# A nanobody against bacterial PurS

An arginine sits near the end of a helix, just ahead of a largely nonpolar loop, at this nanobody's site on PurS, a subunit of bacterial phosphoribosylformylglycinamidine synthase. Every structure and every gain or loss of binding below is computed, with no measurement to confirm it.

Target sequence: MYRAKIHVTLKKSVMDPQGATIRTALESMGYNGIHNVRMGKYLELDIDRPERKDAEKEVDEMCDRLLSNPVIEKYTYELEALK

Starting nanobody: QVQLVESGGGLVQAGDSLRLSCAASGRTSFLTAMAWFRQAPGKEREFVAAIILSTGTTYYADSVRGRFTISKDNAKNTVNLRMNSLKSEDTAIYYCAALTGFNFDYIPDPGAYRYWGQGTQVTVSS

The two are predicted to dock like this:
């Protein structure tokens, strides 16, 4: 069994309205010099596969097909073997 | 992998109603939202309406709010756009689009949509 640790973030070219809102709120609270706030998503899932390469293939498919919008987002993942 | 096919376009008079349908086929279980966009000659594609497939949450452009209704038919993998009180300004090619993932902050942005239909012409004469 493997634990997939998945990060889904916006591509650099995509404007992040939520990040912009957070930056403005931080400045209004008195935190100065804040730039380029970016929001992302973190997902964990456990996949029951005996071989790492099979787990990697399926996690990559899940990320590309469902867990991200590849037009505006990019993803990275790491697999951790579980006992 | 995903094919979107629009239907129901045509020539109508101002004030009339028209219903567009979008049938999705292929690996549709990964789609998370579907939308309608329109493009008049010489203009950019304009957001019309969208629906989040899991929740039924709907979004409308201000220009169509109260006149158009988006709905889904889960049994047929279709999304419909009922257009009431049509105006000449509604004349355009109407495109069905779909996206994946769970980032819904870009629903009105055509650049966020992974799949597109070929479009159906709606012409509203006065």
């Amino acid at each position: 069994m493997y634990r997939a640790k998945i990060h889904v973030t916006l591509k650099k070219s995509v404007m992040d309205p939520q990040g912009a809102t957070i930056r403005t709120a931080l400045e209004s609270m008195g935190y100065n010099g804040i730039h380029n706030v970016r929001m992302g998503k973190y997902l964990e899932l456990d996949i029951d596969r005996p071989e790492r390469k099979d787990a990697e293939k399926e996690v990559d498919e899940m990320c590309d097909r469902l867990l991200s919008n590849p037009v505006i987002e990019k993803y990275t993942y790491e697999l951790e073997a579980l006992k | 992998q995903v094919q979107l096919v629009e239907s129901g376009g045509g020539l109508v008079q101002a004030g009339d109603s028209l219903r567009l349908s979008c049938a999705a086929s292929g690996r549709t279980s990964f789609l998370t939202a579907m939308a309608w966009f329109r493009q008049a000659p010489g203009k950019e594609r304009e957001f019309v309406a969208a629906i989040i497939l899991s929740t039924g949450t709907t979004y409308y452009a201000d220009s169509v709010r109260g006149r158009f209704t988006i709905s889904k038919d889960n049994a047929k993998n279709t999304v419909n756009l009922r257009m009431n009180s049509l105006k000449s300004e509604d004349t355009a090619i109407y495109y069905c689009a779909a996206l994946t993932g769970f980032n819904f902050d870009y629903i009105p942005d055509p650049g966020a949509y992974r799949y597109w239909g070929q479009g159906t012409q709606v012409t509203v004469s006065s």

Numbering runs sequentially along each chain, not by an antibody scheme. All mutations are in the binder, and each mutant is compared with the parent sequence, the best design up to that point.

## CDR3 and the patch around P17

What does Y106F do, given that the tyrosine lies against the target's L10, V14, P17 and I72 and hydrogen-bonds to its M15 backbone?

Prediction: The mutant outperforms the start in silico and becomes the parent sequence. F106 keeps the packing but loses the hydrogen bond, and binder N103 loses its bond to target E73. This nonpolar patch probably suits a ring without a hydroxyl.

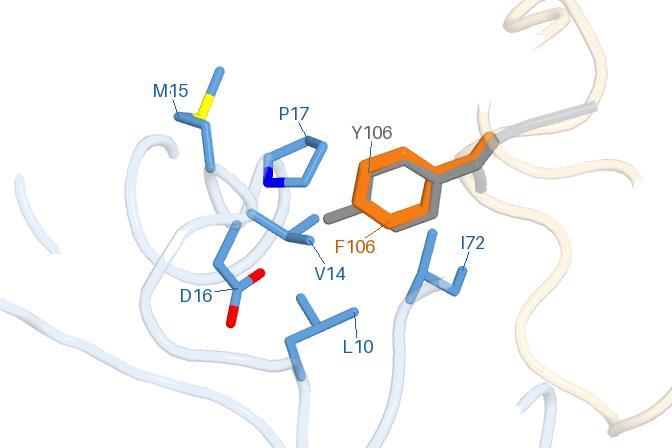
Y106F, with the old side chain gray, the new one orange, and target residues including L10, V14, M15, P17 and I72 blue. Dashes in these pictures mark polar contacts in a single prediction; a bond that most other predictions lack is treated as absent in the text.

## The helix end, R65 to S68

How does T32F+G101N fare? T32 in CDR1 grazes target L66, while G101 in CDR3 makes backbone-to-backbone hydrogen bonds with target L66 and S68.

Prediction: It underperforms badly in silico, and no reliable binding arrangement emerges. Such close backbone pairing may leave no room for a side chain at 101, though F32 could also be responsible.

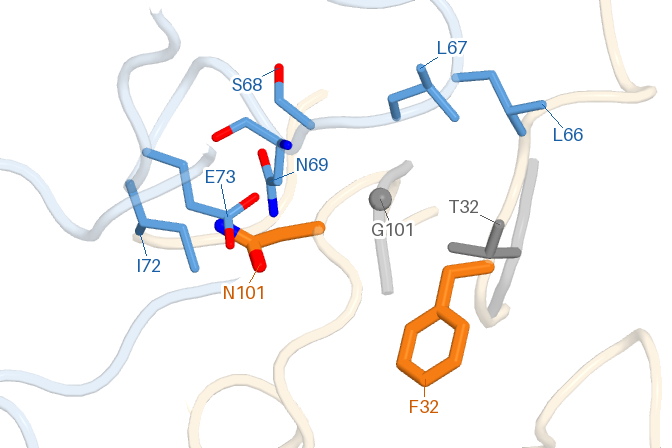
T32F+G101N laid onto the parent's pose, near target L66, S68 and N69.

What about R27N+F30V in CDR1, where R27 sits near the like charge of target R65 and F30 rests against that same arginine?

Prediction: The two designs are about level in silico, so the parent stays. N27 only brushes R65, while V30 still leans on it. The charge repulsion and the ring may both matter little, or their effects may cancel.

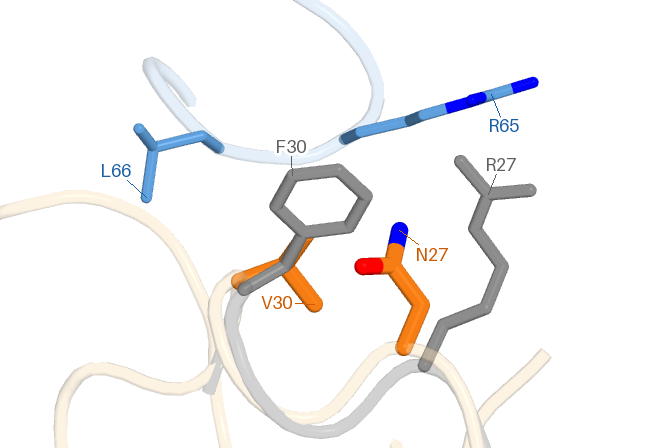
R27N+F30V beside target R65 and L66.

What follows from G101D+Y113K, which replaces the backbone-pairing glycine and a tyrosine that skims target V71?

Prediction: In silico the pair underperforms by a wide margin, leaving its placement uncertain. Aspartate may crowd the target's backbone, but the lysine's share is unknown.

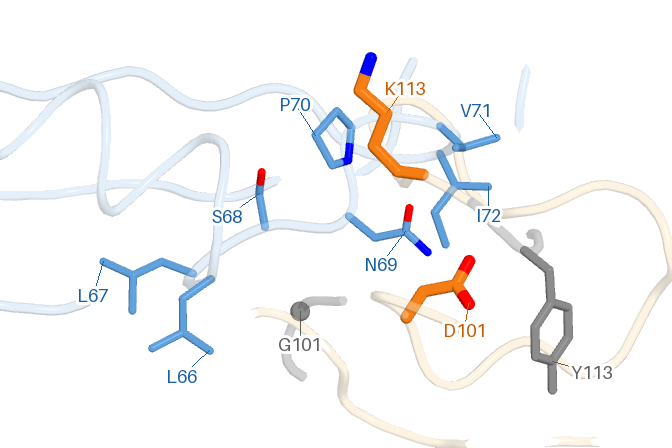
G101D+Y113K laid onto the parent's pose, along target L66 to I72.

How does F30Q+G101Y compare, changing the ring on target R65 and the glycine bonded to target L66 and S68?

Prediction: This mutant greatly underperforms in silico and cannot be placed reliably. Amide, acid and ring at 101 all accompany large losses, suggesting a need for glycine, although none is tested alone.

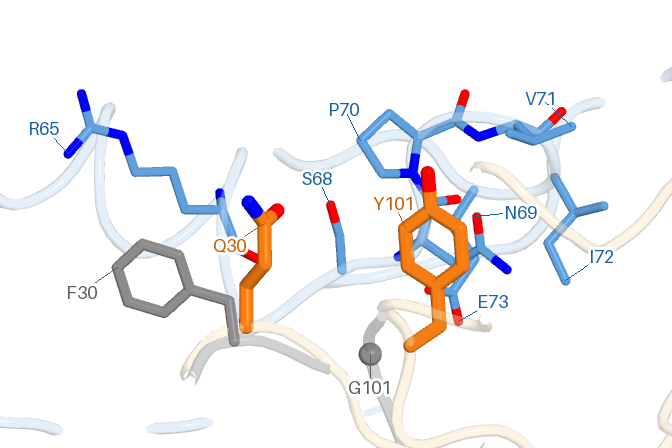
F30Q+G101Y laid onto the parent's pose, near target R65 and S68 to E73.

What does R27K do to the positive residue neighboring target R65?

Prediction: Little changes in silico, and the parent is kept. Lysine leaves the like charges close together, which may be why.

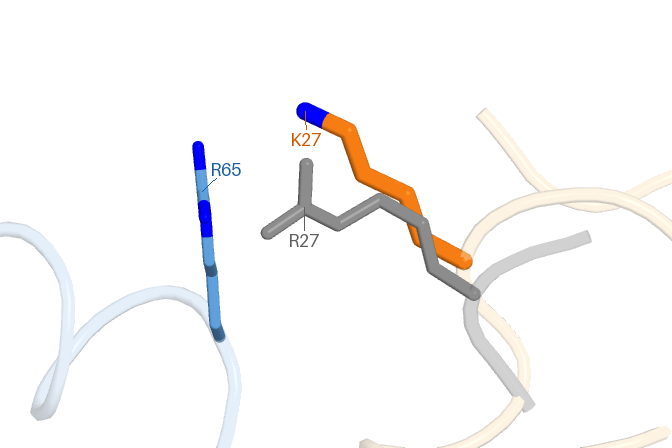
R27K next to target R65.

## Along CDR3

What is the effect of D105S, where the aspartate both hydrogen-bonds to and rests against target Q18?

Prediction: It matches the parent in silico, roughly, and is not adopted. Serine keeps the hydrogen bond without the packing, so a small polar group seems sufficient.

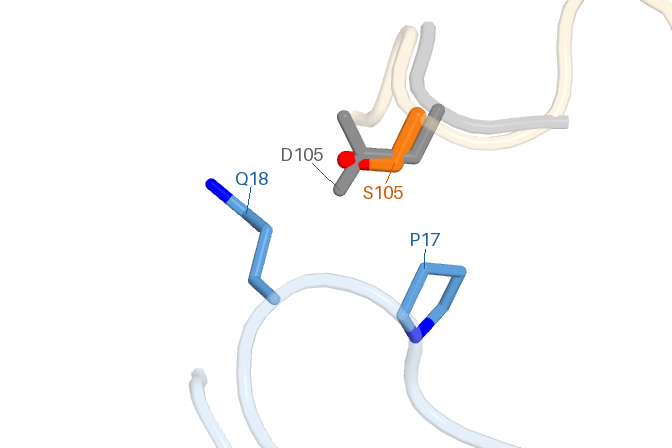
D105S beside target P17 and Q18.

What happens with T100E+A112S? T100 hydrogen-bonds to the target's S68 backbone, and A112 touches target I72 while its own backbone bonds to target N69.

Prediction: The mutant underperforms severely in silico, with no trustworthy model of the complex. Glutamate lacks threonine's hydroxyl donor, and serine brings polarity near I72; either could be costly.

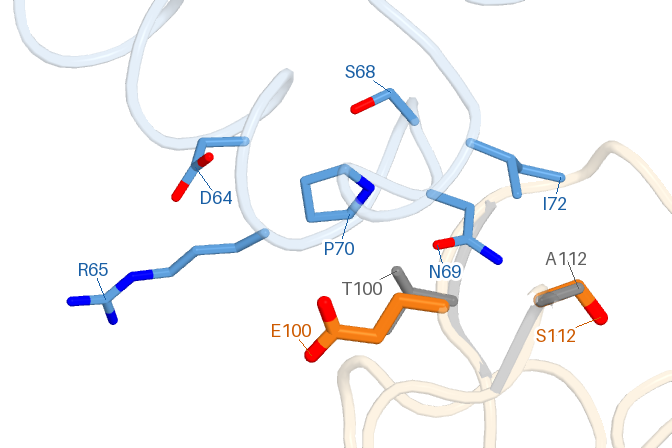
T100E+A112S near target D64, S68, N69 and I72.

And T100N+G111L, altering that threonine and a glycine in faint contact with target V71 and I72?

Prediction: It heavily underperforms in silico, and its binding arrangement is unresolved. Asparagine can donate a hydrogen bond but perhaps not with threonine's geometry; the leucine is not ruled out.

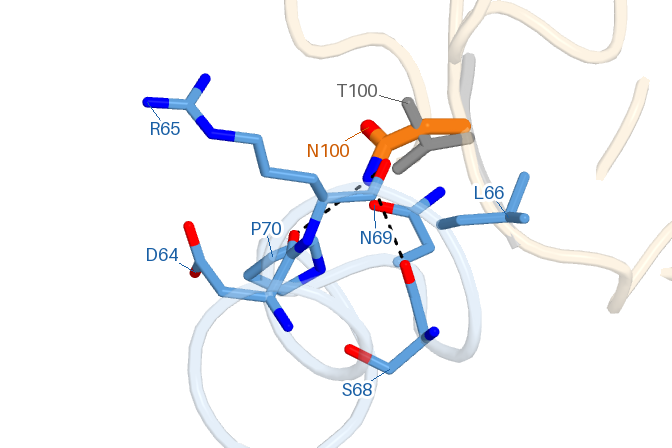
T100N near target R65, S68 and N69.

What does G111F do alone, at that lightly touching position by target V71 and I72?

Prediction: It holds about even in silico and is not carried forward. The ring settles against I72 without evident benefit. This tolerance of bulk points toward T100N as the previous mutant's problem.

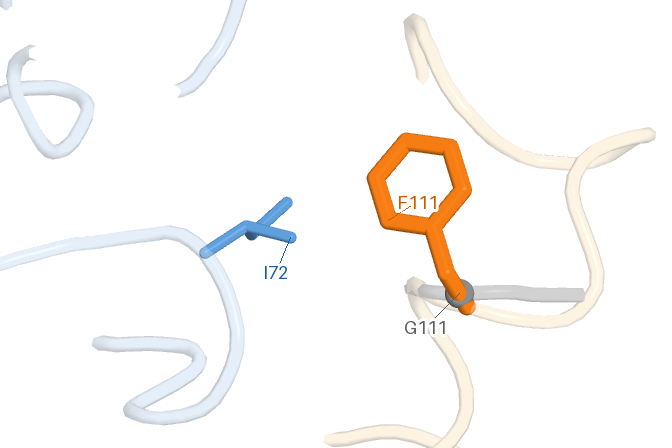
G111F beside target I72.

How does F30Q+T100E perform, replacing the ring on target R65 and the threonine bonded to target S68?

Prediction: In silico it underperforms sharply, with no dependable placement. Every replacement of T100 accompanies a large loss, which implicates that position, though F30Q also appears only in poor performers.

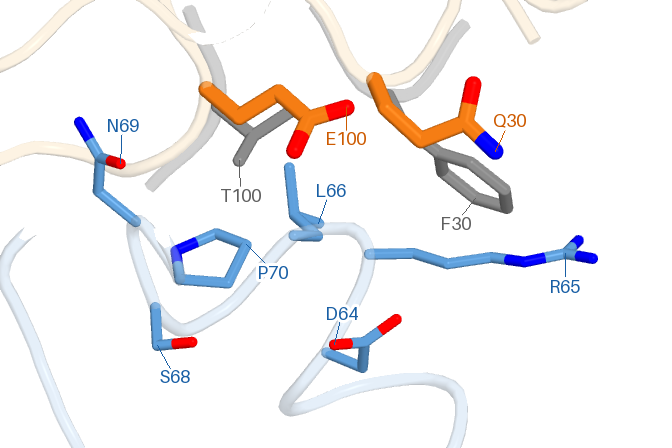
F30Q+T100E near target D64, R65 and S68.

What comes of N103Y, when the parent's asparagine makes only glancing contact with target L10, K41 and E73?

Prediction: This single mutation underperforms drastically in silico, and the complex cannot be modelled with confidence. The faint contacts do not explain it; tyrosine may be too large or may reshape CDR3.

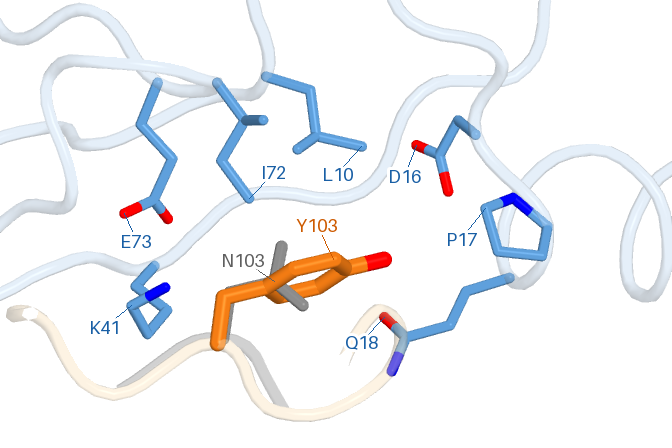
N103Y among target L10, P17, K41 and E73.

What about G111N, at the glycine that skirts target V71 and I72?

Prediction: It neither outperforms nor underperforms appreciably in silico, so the parent stands. N111 remains peripheral, and binder T100 gains contact with target R65. Position 111 appears permissive.

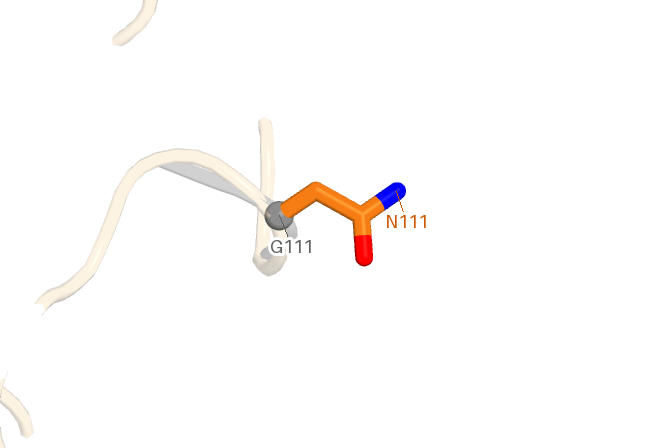
G111N, with no target residue near enough to be drawn.

## The face from D64 to V71

What results from L99I+R114Q? L99 grazes target N69, while R114 forms a salt bridge and a hydrogen bond with target D64, the latter to its backbone, and lies across target P70 and V71.

Prediction: The pair outperforms in silico and becomes the parent sequence. I99 still only grazes N69; Q114 gives up both D64 interactions and rests on N69, P70 and V71. The contacts do not clearly explain the gain, and neither mutation can take sole credit.

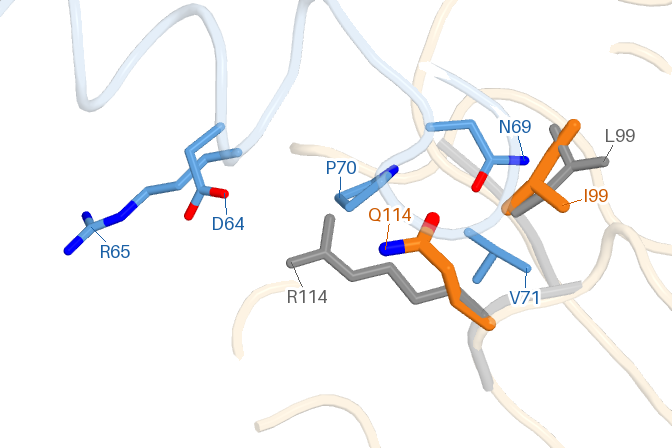
L99I+R114Q near target D64, N69, P70 and V71.

How does F102L fare, given that the ring nestles against target L66 and L67?

Prediction: It underperforms by far in silico, and its position on the target is uncertain. Leucine is also hydrophobic, so the ring's size or flat shape probably matters.

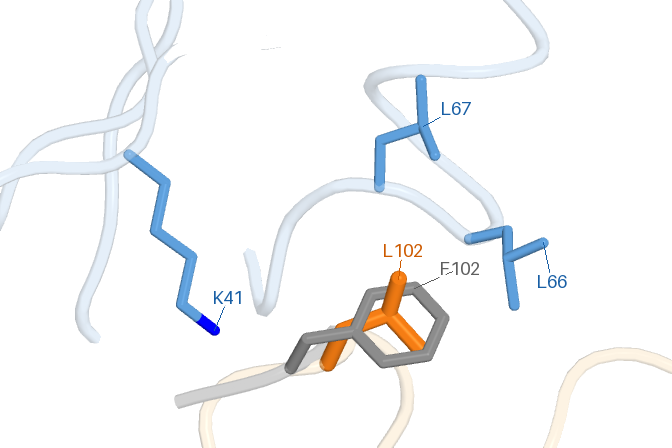
F102L near target K41, L66 and L67.

What does F30G+Q114R do, with F30 lying on target R65 and Q114 on target N69, P70 and V71?

Prediction: The mutant outperforms the parent in silico and replaces it. R114 regains its D64 interactions, G30 hardly reaches R65 and L66, and binder R27 now rests against R65. The restored salt bridge, a rearranged CDR1, or both may account for the gain.

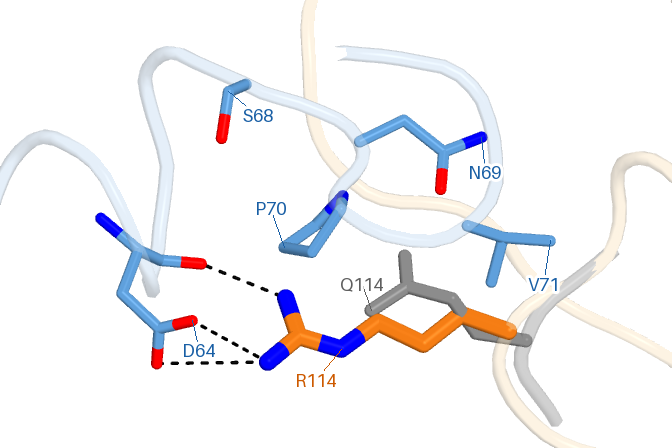
Q114R beside target D64, P70 and V71.

## What PurS wants from a binder

That mutant is the best overall, outperforming the start by a large margin in silico, with a confidently modelled interface. It carries F30G, L99I and Y106F, with arginine back at 114.

Final sequence: QVQLVESGGGLVQAGDSLRLSCAASGRTSGLTAMAWFRQAPGKEREFVAAIILSTGTTYYADSVRGRFTISKDNAKNTVNLRMNSLKSEDTAIYYCAAITGFNFDFIPDPGAYRYWGQGTQVTVSS

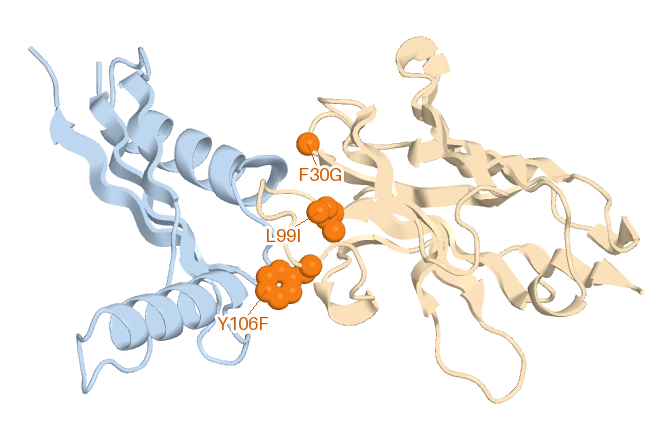
The whole final complex, target pale blue and binder pale orange, with side chains that differ from the start as orange spheres.

The predictions favor an interface carried by CDR3, with two phenylalanines: F102 against the target's L66 and L67, and F106 against its L10, V14, P17 and I72. Between binder and target backbones, they favor glycine at 101, pairing with L66 and S68, and beside it T100, also bonded to S68. The evidence for those two positions comes only from double mutants.

Binder A112 supplies a backbone bond to target N69 and a small nonpolar contact with I72. At binder 114, arginine reaches target D64, although glutamine also appears in an improved design. Aspartate or serine serves at 105, facing target Q18. Binder positions 27 and 111 accept varied side chains, and 30 needs no ring.

The predictions argue against leucine at 102, tyrosine at 103 and, less directly, any side chain at 101 or glutamate or asparagine at 100.